# A helical minibinder against a putative fungal gamma-glutamylcyclotransferase

The starting design is a 73-residue, four-helix minibinder that sits against a putative gamma-glutamylcyclotransferase from Helotiales, possibly just one domain of that protein. All structures and outcomes here come from structure prediction, with no binding measured.

Target: MSSQSTTQKPDLTEAIAPPTRLSPPNVPFTPCHMFFYGSLMDTTQLKYITALPSTSTPDLLPATITGFRMKMWSIYPTLIASNHNESVSAVKGMLWKCETETQFESLVRYETDAYTWCFCTARLDDGTVLEGVRTFCWAGEPGSRELEEGTFDLEGWRTNSTFLKIDFDF

Starting design: MSKGQKVAILLVIAALLKYEGENELAERIEDVIEESYDKDSPRYRYIKKIKGLDFSKMSAEEVKEIFHRYILR

This is the structural model for those sequences.
């Protein structure tokens, strides 16, 4: 006989259901804003990945998105869908206008198959709302035990990335 | 250090051991890490990608790409 005696209301059972796995829509690329919340907020990295001129200053705009929860995968942040009952689930980041499919494909390659992308809605500091924004997110199961609680520290990433980028001169 | 940093460091050590000819020790490190991940994990797939690589047959650019994509994660 089970020793567990629990009574769950339907709303509580629904509230503890795992989040839905995010997936990209099947749509062609068109120029769009990207929402970055991790290493791509580093403009040196962004320029390197997207082949922007080294002397350029990418135009990054502070923004927030809702409907997502940030988790840590290894040394990188990632996103899963927030639970239906989470009323305040804002992720802070930066918007960048992605002009070409080649730039977008380079970002996808950089993120690897650990990430996929989805549409999101971003809010700027002045209250402007941008639709059709793309953000990278966790490609796997939202309940994966690889995902841990934590916060992303961009300066810490910069320091650790420099240290771990060993130049193997064989 | 975070768990991810520790794993990345261990995989760098395994790569160096392979380069020095210590393949058995390198493979033990890779196997232990691999066994701690589910098969649908990116880390599991990345370790599968680096197992069996012969770095002596690769250019410096190819090695940097392997490190960036599969090890320093």
């Amino acid at each position: 006989m089970s020793s567990q005696s629990t009574t769950q209301k339907p709303d509580l059972t629904e509230a503890i259901a795992p989040p839905t796995r995010l997936s990209p829509p099947n749509v062609p690329f068109t120029p769009c804003h990207m929402f970055f919340y991790g290493s791509l907020m580093d403009t040196t990295q962004l320029k390197y990945i997207t082949a922007l001129p080294s002397t350029s200053t990418p135009d990054l705009l502070p923004a927030t998105i809702t409907g997502f929860r940030m988790k840590m995968w290894s040394i990188y942040p990632t996103l899963i869908a927030s639970n239906h009952n989470e009323s305040v689930s804002a992720v802070k980041g930066m918007l960048w206008k992605c002009e070409t499919e080649t730039q977008f494909e380079s970002l996808v390659r950089y993120e690897t198959d650990a990430y996929t992308w989805c549409f999101c809605t971003a809010r700027l500091d002045d209250g402007t709302v941008l639709e059709g924004v793309r953000t990278f997110c966790w490609a796997g199961e939202p309940g994966s035990r690889e995902l841990e609680e934590g916060t992303f520290d961009l300066e810490g990433w910069r320091t650790n990335s420099t240290f771990l980028k060993i130049d193997f001169d064989f | 250090m975070s768990k991810g940093q520790k794993v990345a460091i261990l995989l760098v050590i395994a790569a160096l051991l392979k380069y020095e000819g210590e393949n058995e020790l390198a493979e033990r490190i890779e196997d232990v890490i691999e066994e701690s991940y589910d098969k649908d994990s990116p880390r599991y797939r990345y370790i599968k990608k680096i197992k069996g690589l012969d770095f002596s047959k690769m250019s410096a650019e190819e090695v940097k790409e392997i490190f960036h994509r599969y090890i320093l994660r």

The binder's helix 3 lies against the target's Trp73, Asp113 and Trp138. Helices 1 and 4 reach the target's C-terminal phenylalanines, and the binder's last residue rests on the target's Trp73 and Tyr76. Each mutant is made from the best design so far, the parent, and changes are always to the binder.

## The binder's C-terminus and scattered sites

The first mutant has arginine in place of Tyr19, methionine in place of Ser36, leucine in place of Phe67 and tyrosine in place of Arg73. Tyr19 and Phe67 touch the target's Phe170 and Phe168, Ser36 has no regular partner, and Arg73 meets the target's Trp73, Ser74, Tyr76 and Tyr110. This is a far poorer predicted binder, with no reliable placement. The four changes cannot be judged separately.

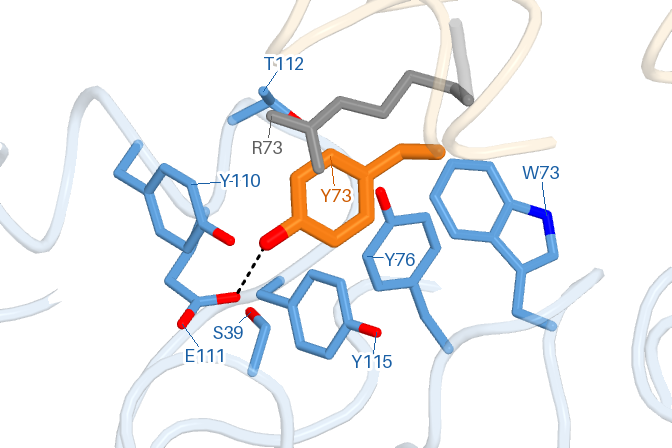
Tyrosine in place of Arg73 near the target's Trp73, Tyr76 and Tyr110, with the old side chain gray, the new one orange and target residues blue. Throughout, dashed lines are the polar contacts of just the one model drawn; the discussion ignores those that don't recur across predictions.

Next come isoleucine in place of Val12, aspartate in place of Tyr37, phenylalanine in place of Glu65 and glutamate in place of Arg73. The first three originals respectively graze the target's Ile166, lean on its Glu146 and pair with its Arg109. Again the result is a much poorer predicted binder without a dependable pose, and no single change can be blamed.

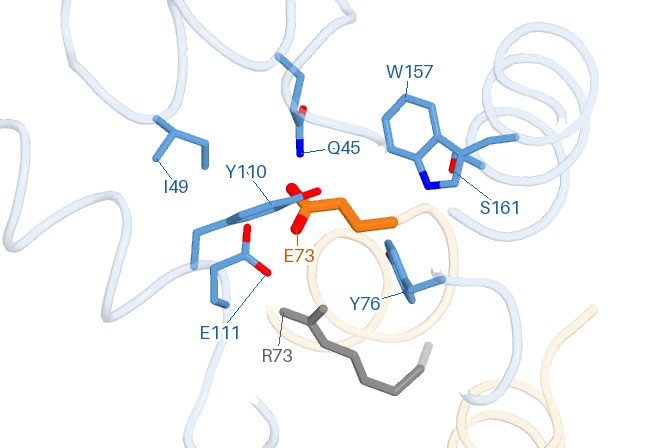
Glutamate in place of Arg73, laid onto the parent's pose, near the target's Tyr76, Tyr110 and Glu111.

Lysine in place of Arg73, alone, alters the side chain lying on the target's Trp73 and Tyr76. The mutant is a better predicted binder and becomes the parent. Lysine keeps both ring contacts and forms a salt bridge with the target's Glu111, so its slimmer, flexible cation probably fits this spot better. The binder's N-terminal backbone also gains hydrogen bonds to the target's Glu148.

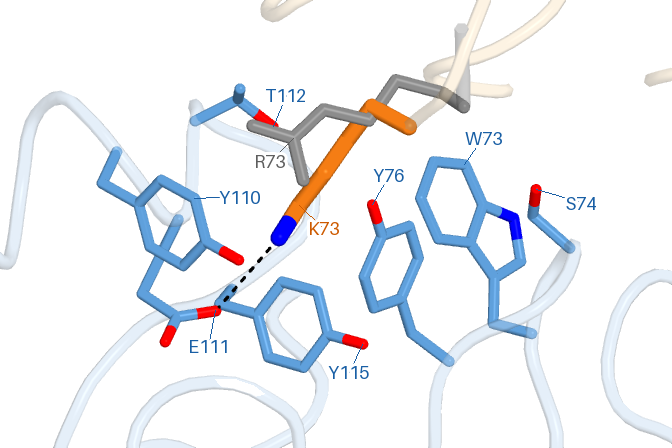
Lysine in place of Arg73, with the target's Trp73, Tyr76, Glu111 and Thr112.

## Around the target's Asp113 and Glu148

Isoleucine in place of Arg45 replaces the helix 3 residue that forms a salt bridge with the target's Asp113. A far poorer predicted binder results, and its position is uncertain. A hydrophobic side chain presumably leaves that carboxylate without a partner.

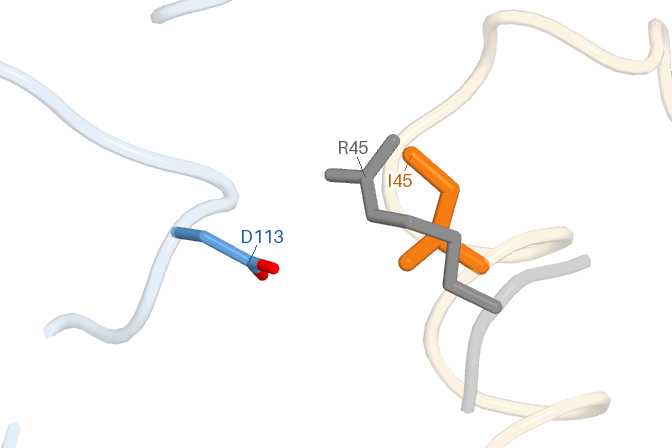
Isoleucine in place of Arg45, beside the target's Asp113.

Alanine in place of Ser36 alters a helix 2 residue whose backbone, in this parent, hydrogen-bonds to the target's Arg145. The mutant is neither a better nor a poorer predicted binder, so the parent stays. Alanine has no lasting contact, suggesting that the bond matters little.

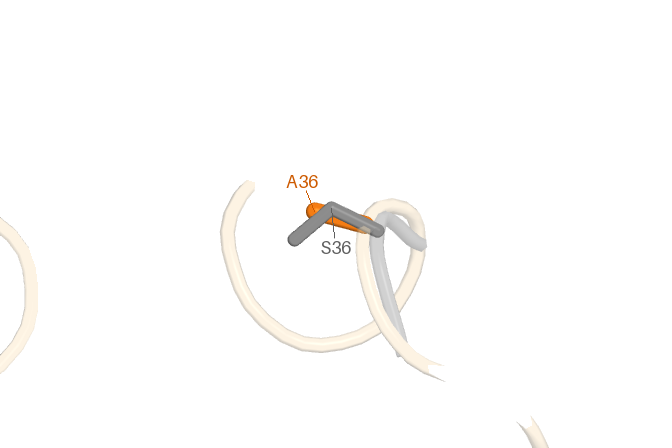
Alanine in place of Ser36, with no target residue close enough to draw.

At the N-terminus, aspartate in place of Ser2 changes a hydrogen-bond partner of the target's Glu148. This makes a much poorer predicted binder that finds no convincing pose. Repulsion between the carboxylates is a plausible cause.

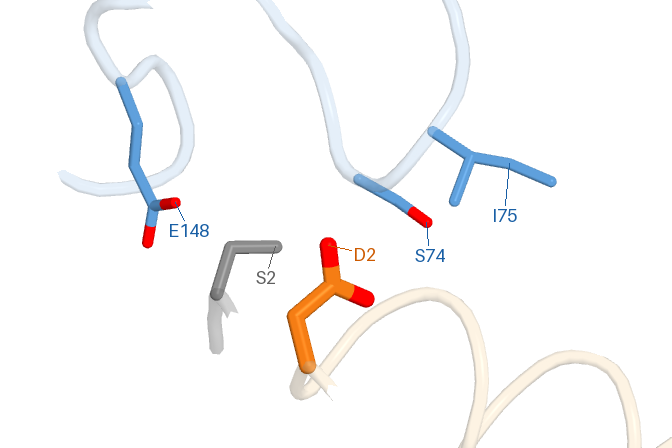
Aspartate in place of Ser2, near the target's Ser74, Ile75 and Glu148.

Next door, proline in place of Lys3 affects a residue bonded to the target's Glu148 through its backbone. The mutant is a poorer predicted binder. Proline only brushes that glutamate, probably because it lacks an amide hydrogen to donate, and the binder's Glu65 loses its distant salt bridge too.

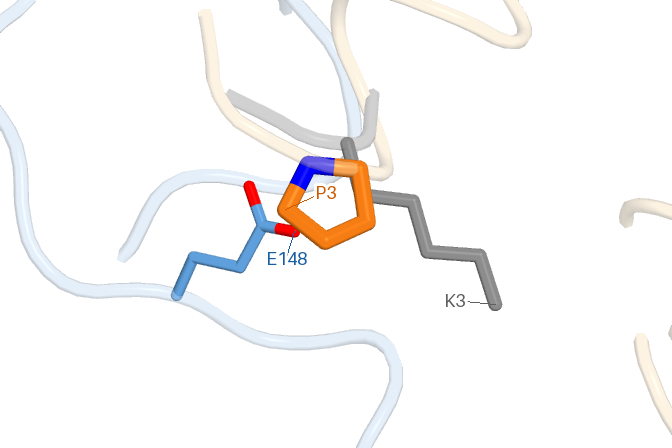
Proline in place of Lys3, beside the target's Glu148.

Arginine in place of Tyr46 exchanges a ring that rests on the target's Trp73 and hydrogen-bonds to its Thr112 and Asp113. Out comes a far poorer predicted binder, with no trustworthy pose. Despite the nearby acid, a charged group may suit the surface of the tryptophan badly.

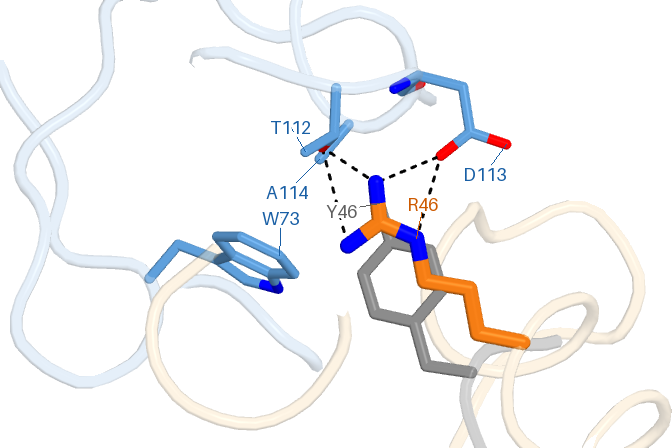
Arginine in place of Tyr46, with the target's Trp73, Thr112, Asp113 and Ala114.

Glutamine in place of Arg45 revisits the partner of the target's Asp113. It gives a poorer predicted binder, though the drop is smaller than with isoleucine. Glutamine makes no stable contact, and together the two results suggest that polarity cannot substitute for positive charge.

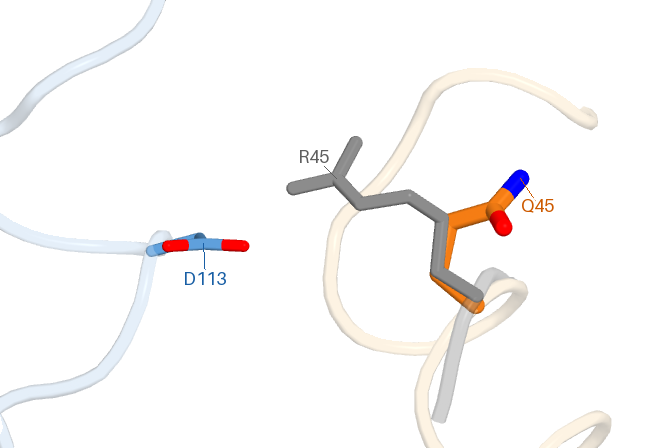
Glutamine in place of Arg45, beside the target's Asp113.

## Helix 4 and the start of helix 3

Methionine in place of Phe67 changes the helix 4 residue touching the target's Phe168. This mutant is a better predicted binder and takes over as parent. Methionine touches the same ring, so the contacts do not explain the gain, although a flexible side chain may settle more easily.

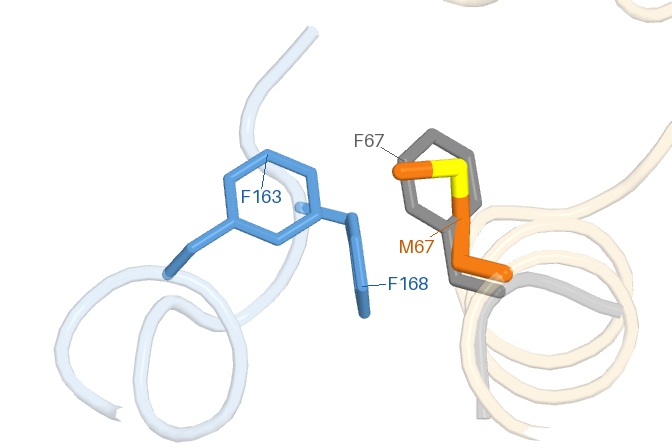
Methionine in place of Phe67, near the target's Phe163 and Phe168.

Tyrosine in place of Pro42 enlarges a residue nestled against the target's Trp73, Ala114 and Trp138. The change yields a poorer predicted binder. Tyrosine reaches further, to the target's Asp113, Gly140 and Glu146, but the N-terminal bonds to its Glu148 disappear. The ring may be hard to accommodate in this pose.

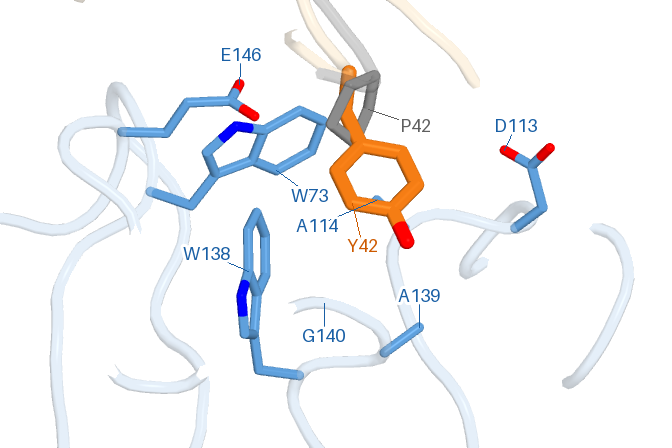
Tyrosine in place of Pro42, among the target's Trp73, Ala114, Trp138 and Glu146.

Methionine in place of Arg43 replaces a side chain hydrogen-bonded to the target's Ser74. The mutant is a far poorer predicted binder. Methionine lies on the target's Trp73, while the binder's links to the target's Glu148 and Arg145 go. In this parent, the new packing apparently cannot repay those polar losses.

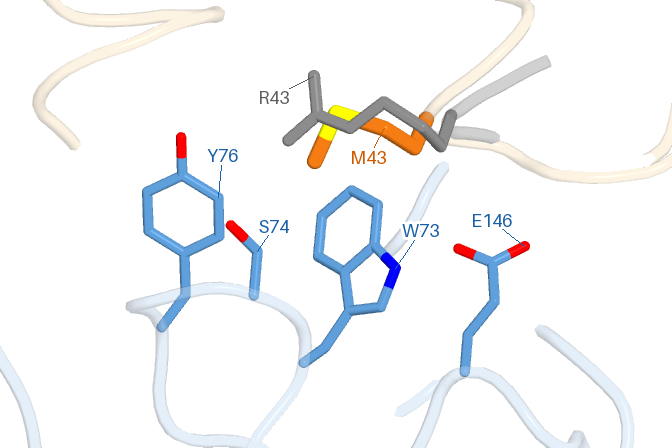
Methionine in place of Arg43, with the target's Trp73, Ser74, Tyr76 and Glu146.

In the preceding loop, lysine in place of Ser41 swaps a small residue that touches and hydrogen-bonds to the target's Glu146. A poorer predicted binder emerges, in a shifted pose. Lysine hardly meets the glutamate and the bonds to the target's Glu148 are lost, so opposite charge seems insufficient without suitable geometry.

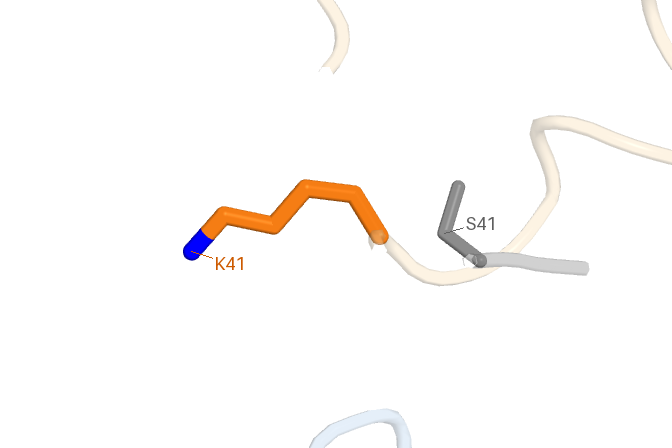
Lysine in place of Ser41, with the old binder laid onto the new pose and no target residue close enough to draw.

Another mutant combines tyrosine in place of Pro42, methionine in place of Arg43, leucine in place of Tyr46 and asparagine in place of His68. The first three originals contact the target around Trp73, Ser74 and Asp113, while His68 has no consistent partner. The combination is a better predicted binder and becomes the parent.

The pose shifts, giving up the bonds to the target's Glu148. Tyr42 spreads across the target's Trp73, Trp138 and neighboring loop, and both it and Met43 bond through their backbones to the target's Glu146. Leu46 makes only light contact, Asn68 hydrogen-bonds to the target's Gln45 and Lys165, and the end of helix 4 gains backbone bonds to the target's Tyr76 and Trp157. Since the changes at 42 and 43 each hurt alone, context evidently matters. The smaller leucine may make room, but no mutant isolates its role or the asparagine's.

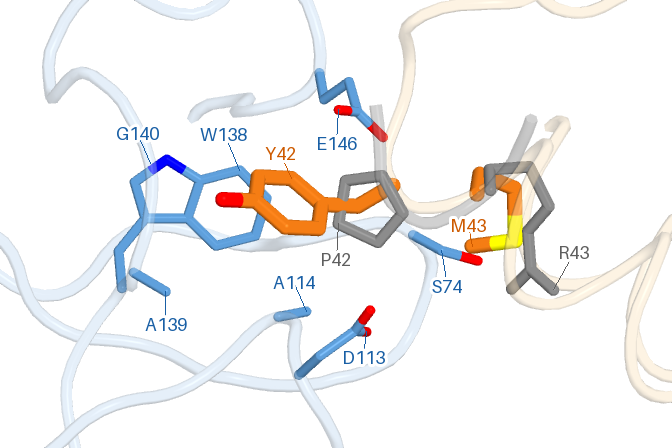
Tyrosine in place of Pro42 and methionine in place of Arg43, near the target's Ser74, Asp113, Trp138 and Glu146.

## Along helices 4 and 1

Valine in place of Ile66 trims a helix 4 residue with no sustained target contact. The mutant is a better predicted binder and is kept as the parent. Valine does not engage the target either, but Leu46 now rests on the target's Tyr76 and Glu20 on its Phe170, while Asn68 releases its Lys165. The effect is probably indirect, perhaps through helix packing.

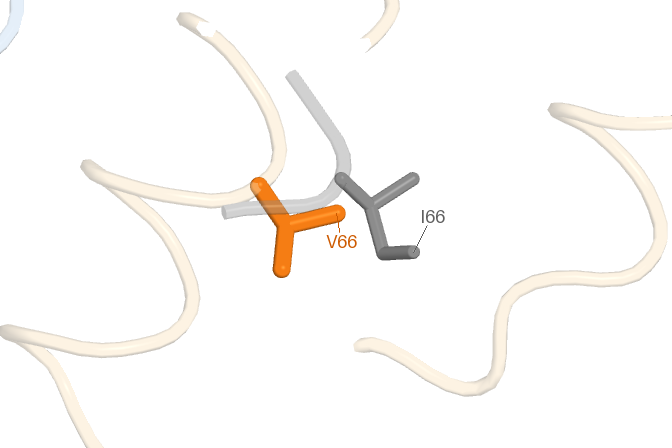
Valine in place of Ile66, with no target residue close enough to draw.

Glutamate in place of Leu16 alters a helix 1 residue now lying against the target's Phe170. That makes a poorer predicted binder. Glutamate touches the target's Phe168 instead, and contacts rearrange as far away as the binder's Met43. A carboxylate is likely ill suited to this aromatic patch.

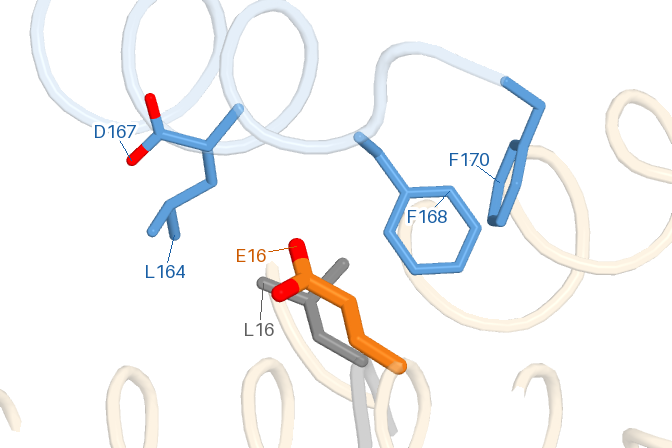
Glutamate in place of Leu16, near the target's Leu164, Asp167, Phe168 and Phe170.

Arginine in place of Glu65 reverses the charge of a residue that now leans on the target's Tyr48. The mutant is about as good a predicted binder as the parent, which stays. Arginine rests on the same ring, suggesting that charge matters little here.

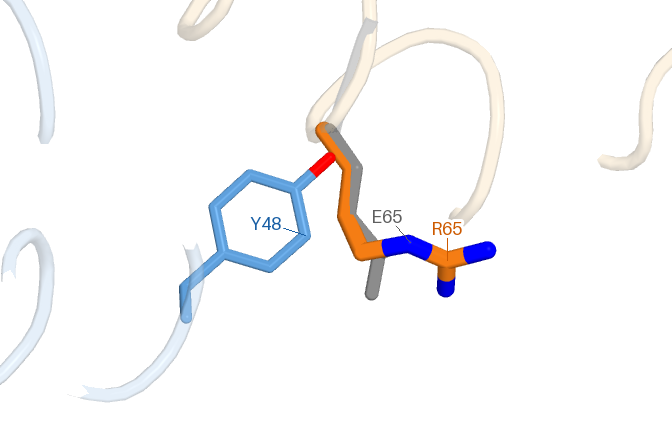
Arginine in place of Glu65, beside the target's Tyr48.

Glutamine in place of Glu65 neutralizes that same neighbor of the target's Tyr48. Predicted binding is essentially unchanged, and the parent stands. The contact persists, probably because all three side chains offer the ring a similar aliphatic stem.

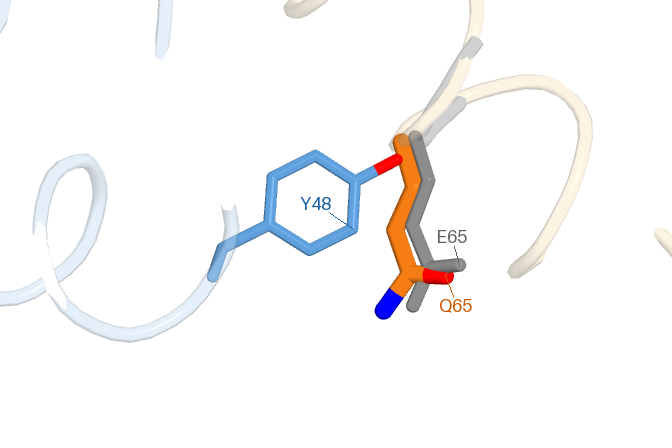
Glutamine in place of Glu65, beside the target's Tyr48.

## The whole interface

The best design carries Tyr42, Met43, Leu46, Val66, Met67, Asn68 and Lys73. It is a far better predicted binder than the start, with a confidently modelled interface.

Final design: MSKGQKVAILLVIAALLKYEGENELAERIEDVIEESYDKDSYMYRLIKKIKGLDFSKMSAEEVKEVMNRYILK

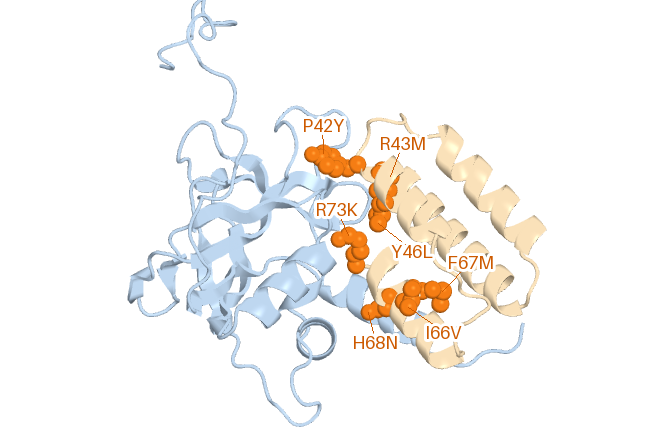
The final complex, with the target pale blue, the binder pale orange and side chains that differ from the start as orange spheres.

The predictions favor covering the target's Trp73, Tyr76 and Trp138 with the binder's Tyr42, Met43 and Leu46, a set that helped only when introduced together with Asn68, a hydrogen-bond partner for the target's Gln45 and Ser161. They favor arginine at binder position 45 opposite the target's Asp113, and lysine at 73, between the target's Tyr76 and Tyr110. Hydrophobic residues at 12, 16, 67 and 72 meet the target's Leu164 and Phe170, and valine is preferred to isoleucine behind the interface at 66. Position 65 accepts long polar side chains of any charge.

The predictions disfavor an acid at binder position 16 and, as tested in the earlier pose, an acid at 2, proline at 3, lysine at 41, a neutral residue at 45, arginine at 46, and the changes at 42 or 43 made alone.